Biochemist: The target is the large ribosomal RNA subunit accumulation protein YceD, from Gammaproteobacteria.

Target sequence: MMSRNLPGLIYPLDLARAKQSLSGHIPVRGMGRLQALLGEGNEGDVWVDLQFGSDERGHLGIQGTVRVDLGLVCQRCLETVPFCVESQVRLNIVSADDQETFQRITPGFEPVVAAEGEAMPLSDIVEDELLLALPMAPMHAEGMCGISDKYVSTGSPREERKNPFAALATGSLSG

Starting minibinder: MNYREDRAKAVDLVMEAAPHFKTLQETFNFTRESVLEAMEKAKNDPRPSQTIRRVKINYLLFQAEVIKRLKAQ

This is the structural model for those sequences.
Amino acid sequence: MMSRNLPGLIYPLDLARAKQSLSGHIPVRGMGRLQALLGEGNEGDVWVDLQFGSDERGHLGIQGTVRVDLGLVCQRCLETVPFCVESQVRLNIVSADDQETFQRITPGFEPVVAAEGEAMPLSDIVEDELLLALPMAPMHAEGMCGISDKYVSTGSPREERKNPFAALATGSLSG
Amino acid sequence: MNYREDRAKAVDLVMEAAPHFKTLQETFNFTRESVLEAMEKAKNDPRPSQTIRRVKINYLLFQAEVIKRLKAQ
């Protein structure tokens, strides 16, 4: 059995305890955050090969590879630029209910939060890994953009020192 | 909890400023310095991974919304 239909919802802790492998593909069209970053006409599948289980230190986790060919939006010309994302997944499963699991992160691994008994979409884990592998400013190689940017300003006496995203990027909101 | 609203406010402010930048790249250069600083500060946390991931993903979504609005003009 080399591949099977991938479940939409998973229980990561159960999969890790059962040492399950998940291999197959997930449509990009179901990943709303990733789709928002793509140029027109870009639909495809993410290839997924994940092993749930214990890592070398005995911590529950997920290891494997996710890969997809994407058409990102070039930030210079607004046209599509091809980009192959291949990300090595190294995650340890931590529980918000158990602070000790936050201490069980193997070097080189990242936490993924899962609650005991709660299902979560497999695509959320995969989408996060893909998003984190993307460049922050995709662009064609220098000289490969031939079309002028549609966005043109007439000059500005604006508040150039203000950065409206700065306050939001900290994300520190005490409730 | 309010990160979606905060992102929308940031997009609105950037769209008000956008006609005064010559390129999309210049527009995003304006905001990228703060994001890189936030990611650098998060590295000083003993367990920084969730903050760094959230900041990067939120910035990507911010960029996507700006691009979407520019294409709709």
């Amino acid at each position: 059995m080399m591949s099977r239909n991938l479940p939409g919802l998973i229980y990561p802790l159960d999969l890790a305890r059962a040492k399950q492998s998940l291999s197959g593909h997930i449509p990009v069209r179901g990943m709303g955050r990733l789709q928002a970053l793509l140029g027109e006409g870009n639909e495809g599948d993410v290839w997924v090969d994940l092993q749930f289980g214990s890592d070398e230190r005995g911590h529950l986790g997920i290891q494997g590879t996710v890969r997809v060919d994407l058409g990102l939006v070039c930030q210079r010309c607004l046209e599509t630029v091809p980009f192959c994302v291949e990300s090595q997944v190294r995650l340890n499963i931590v529980s918000a209910d158990d602070q000790e699991t936050f201490q069980r992160i193997t070097p080189g691994f990242e936490p993924v939060v899962a609650a005991e008994g709660e299902a979560m979409p497999l695509s959320d884990i995969v989408e996060d890994e893909l998003l984190l592998a993307l460049p922050m400013a995709p662009m064609h190689a220098e000289g490969m953009c031939g079309i002028s940017d549609k966005y043109v300003s007439t000059g500005s006496p604006r508040e150039e020192r203000k950065n409206p995203f700065a306050a939001l990027a900290t994300g520190s909101l005490s409730g | 909890m309010n990160y979606r609203e905060d992102r929308a406010k940031a997009v609105d402010l950037v769209m008000e400023a956008a006609p005064h930048f010559k390129t999309l790249q210049e527009t995003f250069n304006f905001t990228r310095e703060s994001v890189l600083e936030a990611m650098e500060k998060a590295k000083n946390d003993p367990r920084p991974s969730q903050t760094i991931r959230r900041v990067k993903i939120n910035y990507l979504l911010f960029q996507a919304e700006v691009i979407k609005r520019l294409k709709a003009q």

Structural biologist: All the structures and binding effects we discuss are computed, not measured.

Biochemist: The first step is Phe21Asp + Val35Met in the binder. Would you keep it or drop it?

Structural biologist: Drop it; predicted binding suffers badly. Phe21, in a binder loop, makes a backbone hydrogen bond to target Ser153, while Val35, in helix 2, grazes target Met136 and Ala169. Neither replacement holds a contact, and the binder shifts. Either substitution could be responsible.

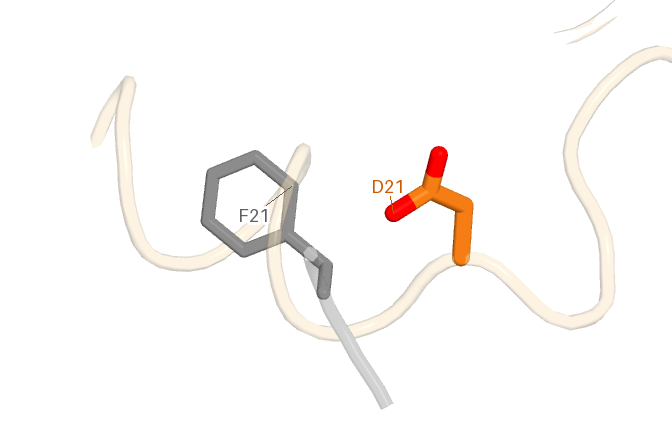
Phe21Asp, with the old binder overlaid on the new pose, the old side chain gray, the new one orange, and no target residue (blue in other close-ups) in range. Throughout, dashed lines are the polar contacts of just the one model drawn; only those that persist from model to model count as bonds in the text.

Biochemist: Would Met39Ile + Lys56Ala be preferred over the baseline, our best design so far?

Structural biologist: No, the baseline is predicted to bind far better. Binder Met39 only brushes target Met136, but Lys56, in helix 3, lies against target Leu132 and hydrogen-bonds to the backbone there and at Leu134. The variant cannot be placed reliably, perhaps because alanine is too short to fill that site.

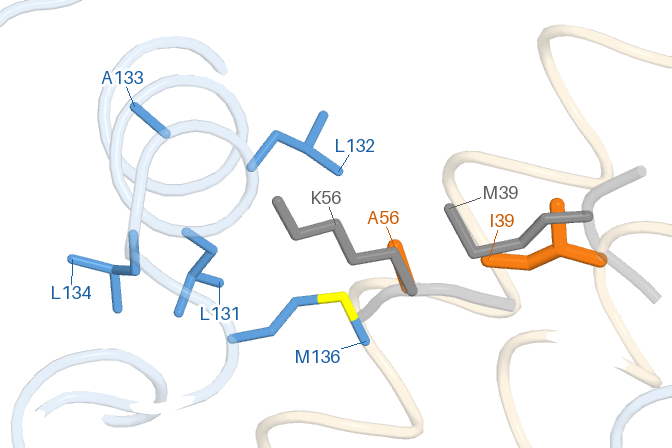
Met39Ile + Lys56Ala, with target Leu132, Leu134 and Met136.

Biochemist: True or false: Phe21Ile alone weakens binding.

Structural biologist: True, predicted binding becomes much weaker, and no dependable pose emerges. Isoleucine could still make the backbone bond to target Ser153, so the contacts don't explain this. Its branched side chain may suit the binder's loop poorly.

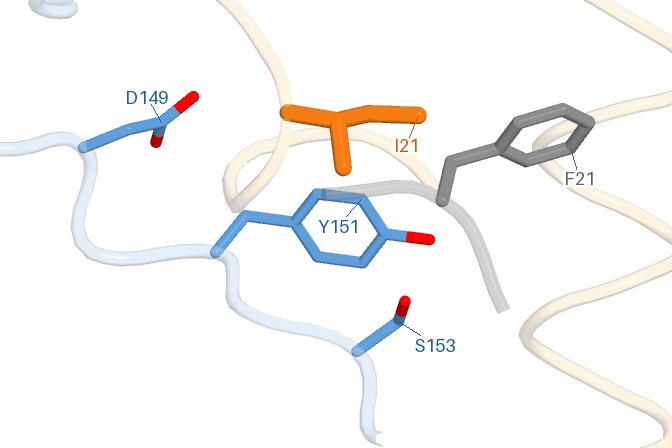
Phe21Ile overlaid on the earlier pose, with target Asp149, Tyr151 and Ser153.

Biochemist: Where does Ala38Leu + Lys56Ile stand relative to the baseline?

Structural biologist: About level in predicted binding, so the baseline stays. In helix 2, Leu38 keeps alanine's contact with target Ala169 and adds Leu168. Ile56 gives up lysine's hydrogen bonds but still rests on target Leu132. Nonpolar bulk may suffice there, or Leu38 may offset a loss.

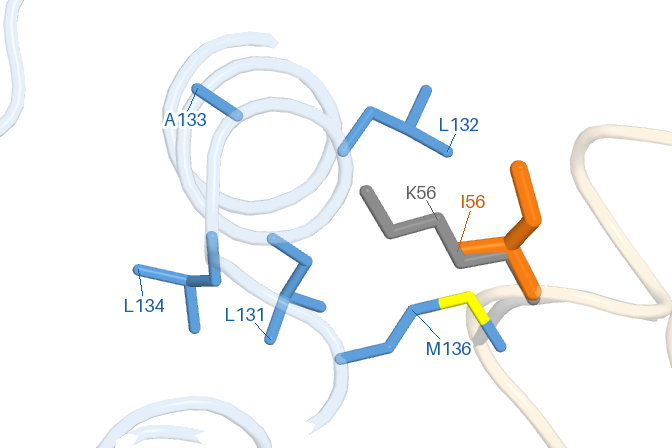
Lys56Ile, with target Leu131, Leu132 and Leu134.

Biochemist: What does Val35Ala do to affinity?

Structural biologist: It raises predicted affinity, and this becomes the baseline. Where valine skimmed target Met136 and Ala169, alanine sits against target Phe165. Binder Ala10, Ala17 and Phe21 also gain contacts with target Pro164, Arg161 and Pro157, respectively. The smaller side chain probably lets this stretch of target settle closer.

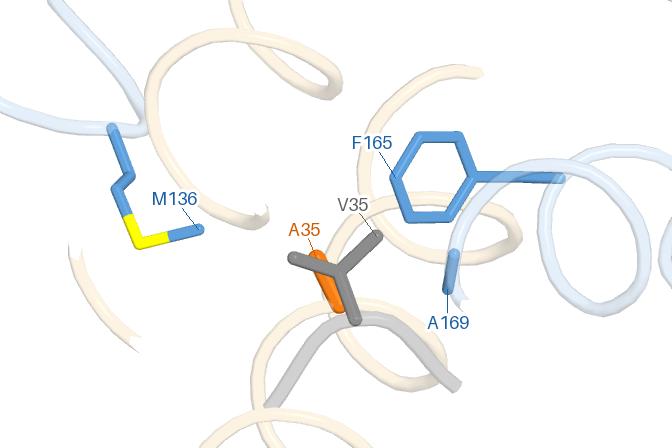
Val35Ala, with target Met136, Phe165 and Ala169.

Biochemist: What consequence does Leu13Glu have?

Structural biologist: Modelled binding becomes much weaker. Leu13, in helix 1, touches target Pro164; the glutamate holds no contact, and the binder shifts, taking Ala10 and Ala17 off the target. In this sequence context, a charge seems to unsettle the nonpolar packing.

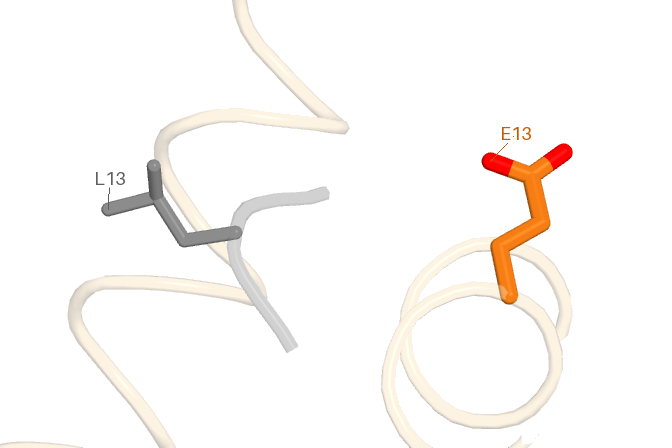
Leu13Glu, with the old binder overlaid on the new pose.

Biochemist: Would you keep or drop Lys22Gly + Asn58Gln?

Structural biologist: Drop it; computed binding suffers. In the binder's loop, Gly22 replaces lysine's glancing contacts with backbone hydrogen bonds to target Val152 and Ser153. In helix 3, however, Asn58 rests against target Phe165, which the longer glutamine only skims. Poorer packing or glycine's flexibility might outweigh the new bonds.

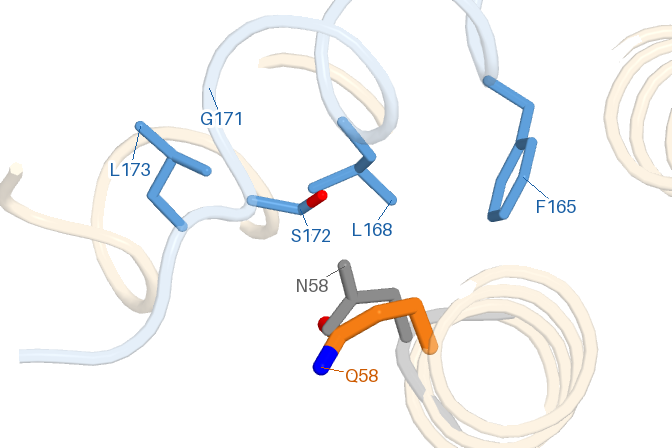
Asn58Gln, with target Phe165, Leu168 and Ser172.

Biochemist: Would Phe28Asn + Lys56Ser be preferred over the baseline?

Structural biologist: No, the baseline is expected to bind far better. Phe28, in helix 2, lies against target Gln75 and Leu78, and Lys56 holds target Leu132 and Leu134. The variant has no trustworthy pose. Small polar side chains plausibly remove too much packing surface, though their effects can't be separated.

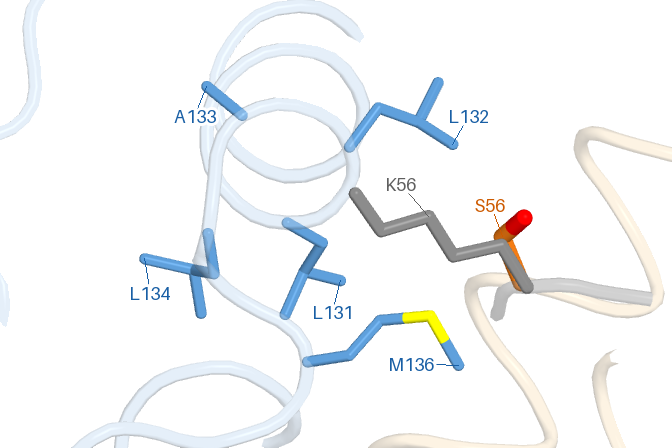
Lys56Ser, with target Leu132, Ala133 and Leu134.

Biochemist: True or false: His20Glu weakens binding.

Structural biologist: True, and the predicted loss is large. His20, at the end of helix 1, leans on target Arg161. Glutamate might seem a natural partner for arginine, but it finds no lasting contact, and the binder moves. The ring's shape may matter more than an opposite charge.

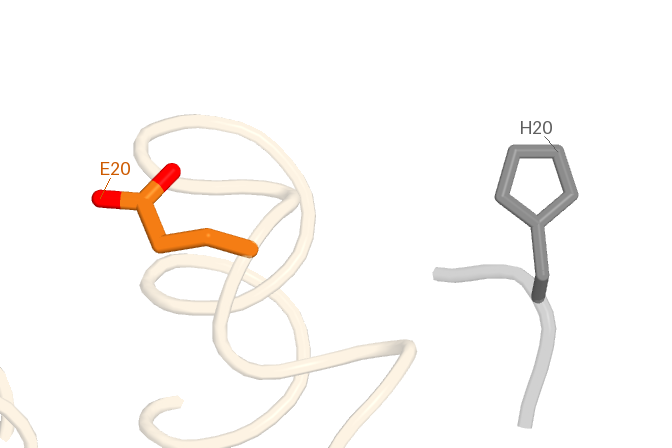
His20Glu, with the old binder superimposed on the new pose.

Biochemist: Where does Ala18Tyr stand?

Structural biologist: Far behind the baseline in predicted binding. Ala18, in helix 1, lightly touches target Val152 and Ser153. Tyrosine makes no stable contact, and binder Gln25 and Phe28 lose their packing with target Arg76 and Leu78. There may be no room for a large ring.

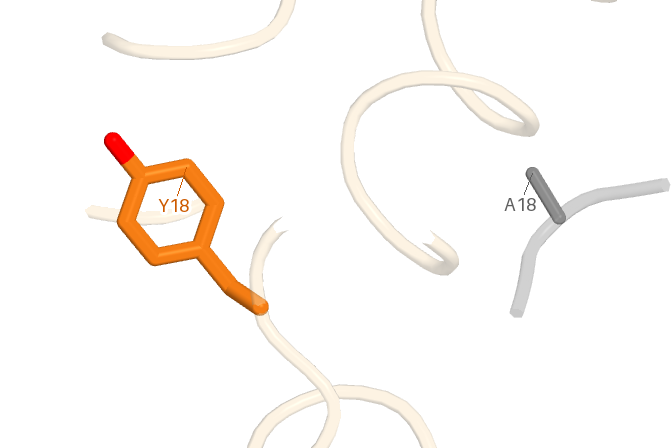
Ala18Tyr, with the old binder overlaid on the new pose.

Biochemist: What does Phe21Pro do to affinity?

Structural biologist: It lowers predicted affinity. In this baseline, Phe21 touches target Pro157 and shares a backbone hydrogen bond with target Ser153. Proline loses both, and the pose changes. It lacks an amide hydrogen and restricts the backbone, but isoleucine also fares poorly here, so losing the aromatic ring may matter too.

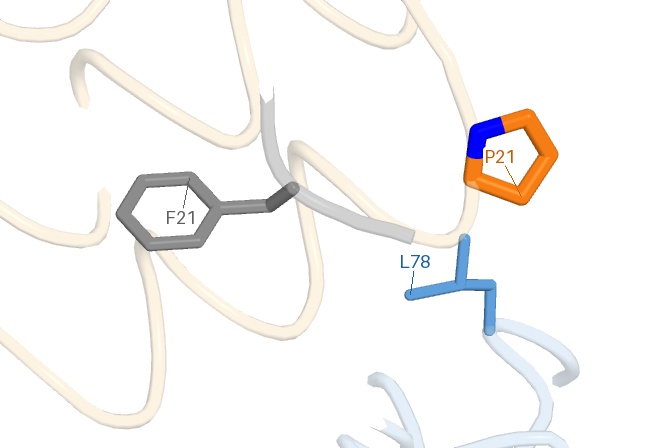
Phe21Pro, with the old binder overlaid on the new pose and target Leu78 drawn.

Biochemist: What consequence does Lys22Asn + Arg47Gly have?

Structural biologist: Computed binding becomes weaker. Both sit in binder loops: Lys22 brushes the target around Val152, and Arg47 lies against target Phe102. Neither replacement engages the target, and binder Pro19 and Phe21 lose their backbone bonds to target Ser153. The cost could come from either loop.

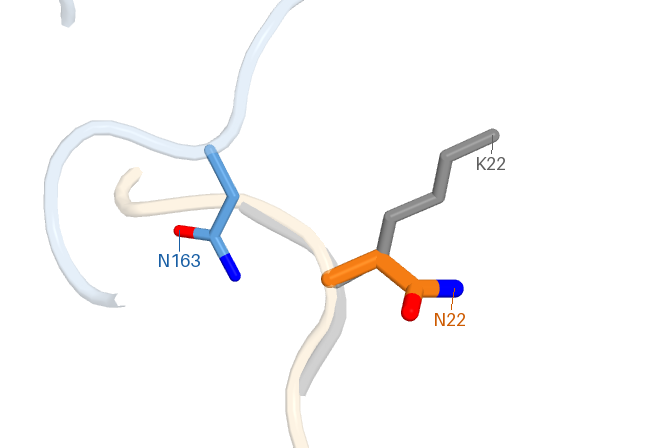
Lys22Asn, with the old binder overlaid on the new pose and target Asn163 drawn.

Biochemist: Would you keep or drop Gln25Asp + Phe28Leu?

Structural biologist: Keep it; predicted binding improves, so both join Ala35 in the baseline. The local contacts in helix 2 don't explain why. Asp25 gives up glutamine's hydrogen bond to target Arg76 and its contact with Met139, while Leu28 keeps target Gln75 but loses Leu78. Farther away, binder Tyr3 gains packing and a hydrogen bond to the backbone of target Leu168, so the benefit may be indirect.

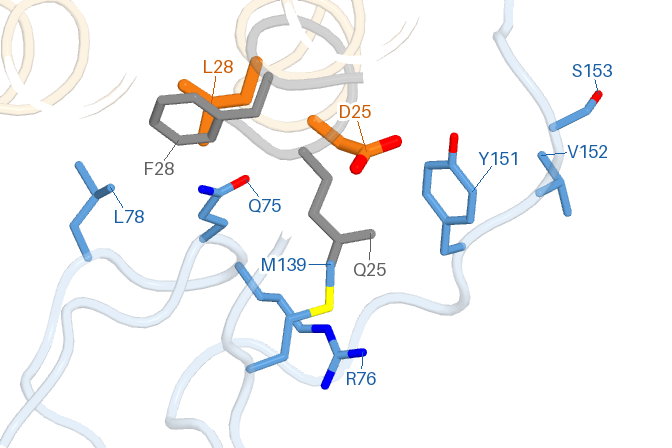
Gln25Asp + Phe28Leu, with target Gln75, Arg76, Leu78 and Met139.

Biochemist: Would Ser49His + Lys71Ile be preferred over that baseline?

Structural biologist: No, neither design is predicted to bind appreciably better, so the baseline stays. At one end of helix 3, His49 preserves serine's hydrogen bond to target Glu110 and adds packing. At the other, Ile71 meets target Leu78 as lysine does. Each apparently does its predecessor's job.

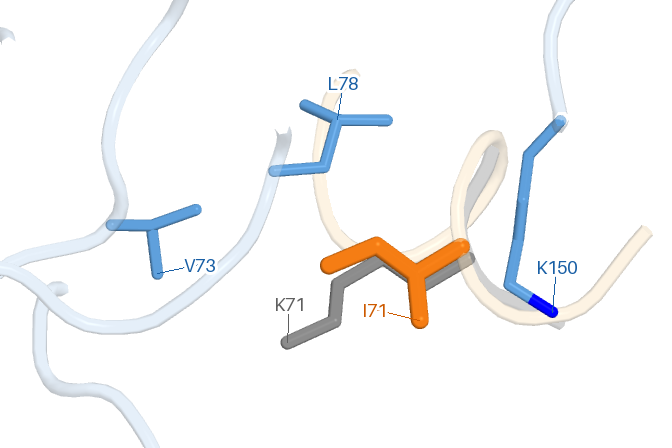
Lys71Ile, with target Val73, Leu78 and Lys150.

Biochemist: True or false: Asn29Tyr + Phe62Tyr weakens binding.

Structural biologist: True, modelled binding becomes far weaker. In helix 2, Tyr29 reaches target Ser156, where asparagine had no partner. In helix 3, Phe62 contacts target Phe165 and Leu168, but tyrosine retains only Phe165. The binder shifts and its Tyr3 contacts are lost. A hydroxyl may suit that nonpolar patch poorly, though Tyr29 could also drive the change.

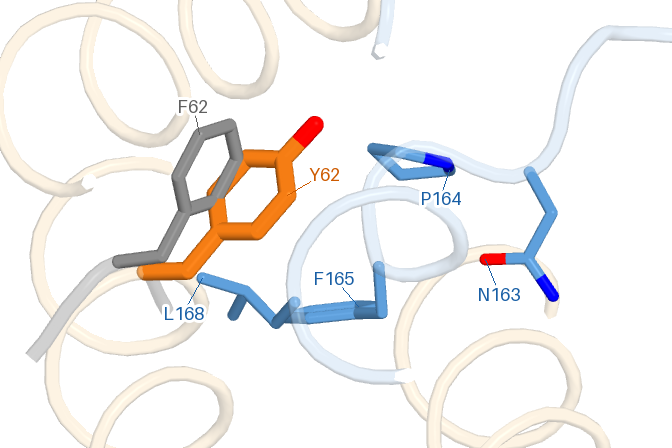
Phe62Tyr, with target Pro164, Phe165 and Leu168.

Biochemist: Where does Leu13Glu + Phe62Val stand?

Structural biologist: Ahead in predicted binding, so both enter the baseline. Val62 keeps target Phe165 and releases Leu168, which binder Asp6 now touches. Glu13 stays against target Pro164, as leucine does, and binder Phe30 joins it there. Leu13Glu alone was very costly on the earlier baseline. The smaller Val62 may help accommodate it, but Asp25 and Leu28 have also arrived since, so no single substitution gets the credit.

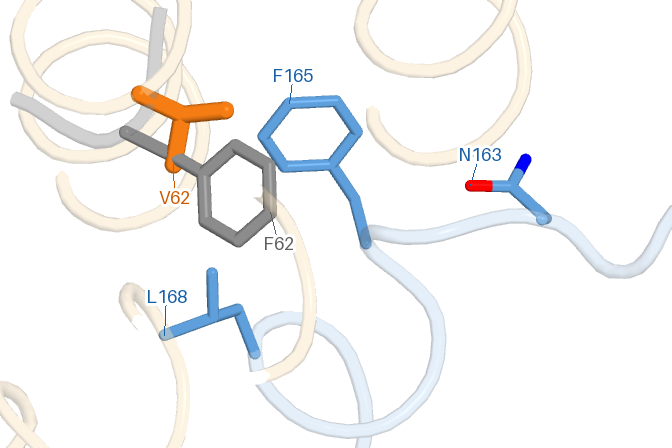
Phe62Val, with target Asn163, Phe165 and Leu168.

Biochemist: What does Gln63Met + Gln73Leu do to affinity?

Structural biologist: Nothing meaningful; predicted affinity holds steady, and the baseline stays. In helix 3, Met63 loses glutamine's hydrogen bond to target Gln75 but still lies against it, suggesting that bond is dispensable. Binder position 73, at the chain's end, has no lasting contact either way.

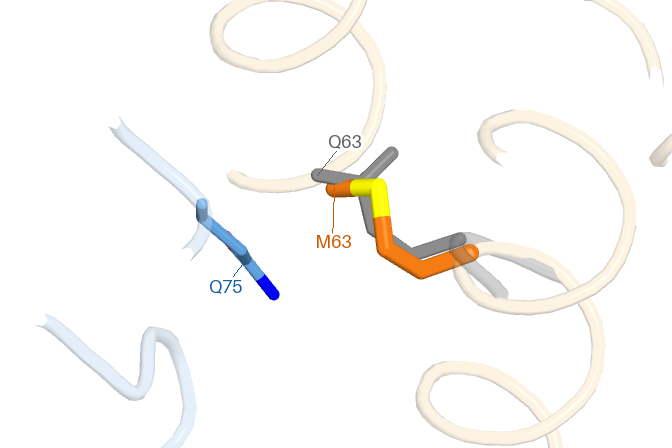
Gln63Met, with target Gln75.

Biochemist: Which design is best overall?

Structural biologist: The one carrying Leu13Glu + Gln25Asp + Phe28Leu + Val35Ala + Phe62Val. It is predicted to bind far better than the start, with a confidently modelled interface.

Its sequence: MNYREDRAKAVDEVMEAAPHFKTLDETLNFTRESALEAMEKAKNDPRPSQTIRRVKINYLLVQAEVIKRLKAQ

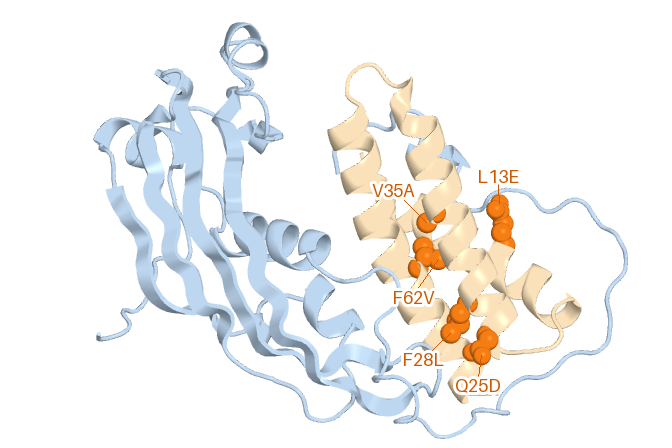
The whole final complex, with the target pale blue, the binder pale orange, and side chains that differ from the start as orange spheres.

Biochemist: What does this target want from a binder?

Structural biologist: The predictions favor a largely nonpolar face on helix 3, with binder Ile57, Leu60 and Ala64 covering the patch formed by target Leu37, Leu131 and Leu132. Polar contacts surround it: binder Arg53 forms a salt bridge with target Glu129, while binder Ser49 and Tyr59 hydrogen-bond to target Glu110 and Gln75. Binder position 56 seems to need bulk against target Leu132, with lysine also bonding to the backbone.

They also favor a close fit around target Pro164, Phe165 and Leu168. On the binder, that means a small alanine at 35 and a nonpolar residue at 62, supported by Tyr3, Phe30 and Asn58. Leucine serves at binder position 28, at least alongside Asp25.

Around the binder's first loop, the predictions favor keeping Ala18 small and retaining the rings of His20 and Phe21. They disfavor variants with short side chains at 56, asparagine at 28, tyrosine at 62 or a replaced Lys22, although that evidence comes from paired substitutions. Glutamate at 13 is favored only in combination with other changes, so it should be judged with the rest of the sequence.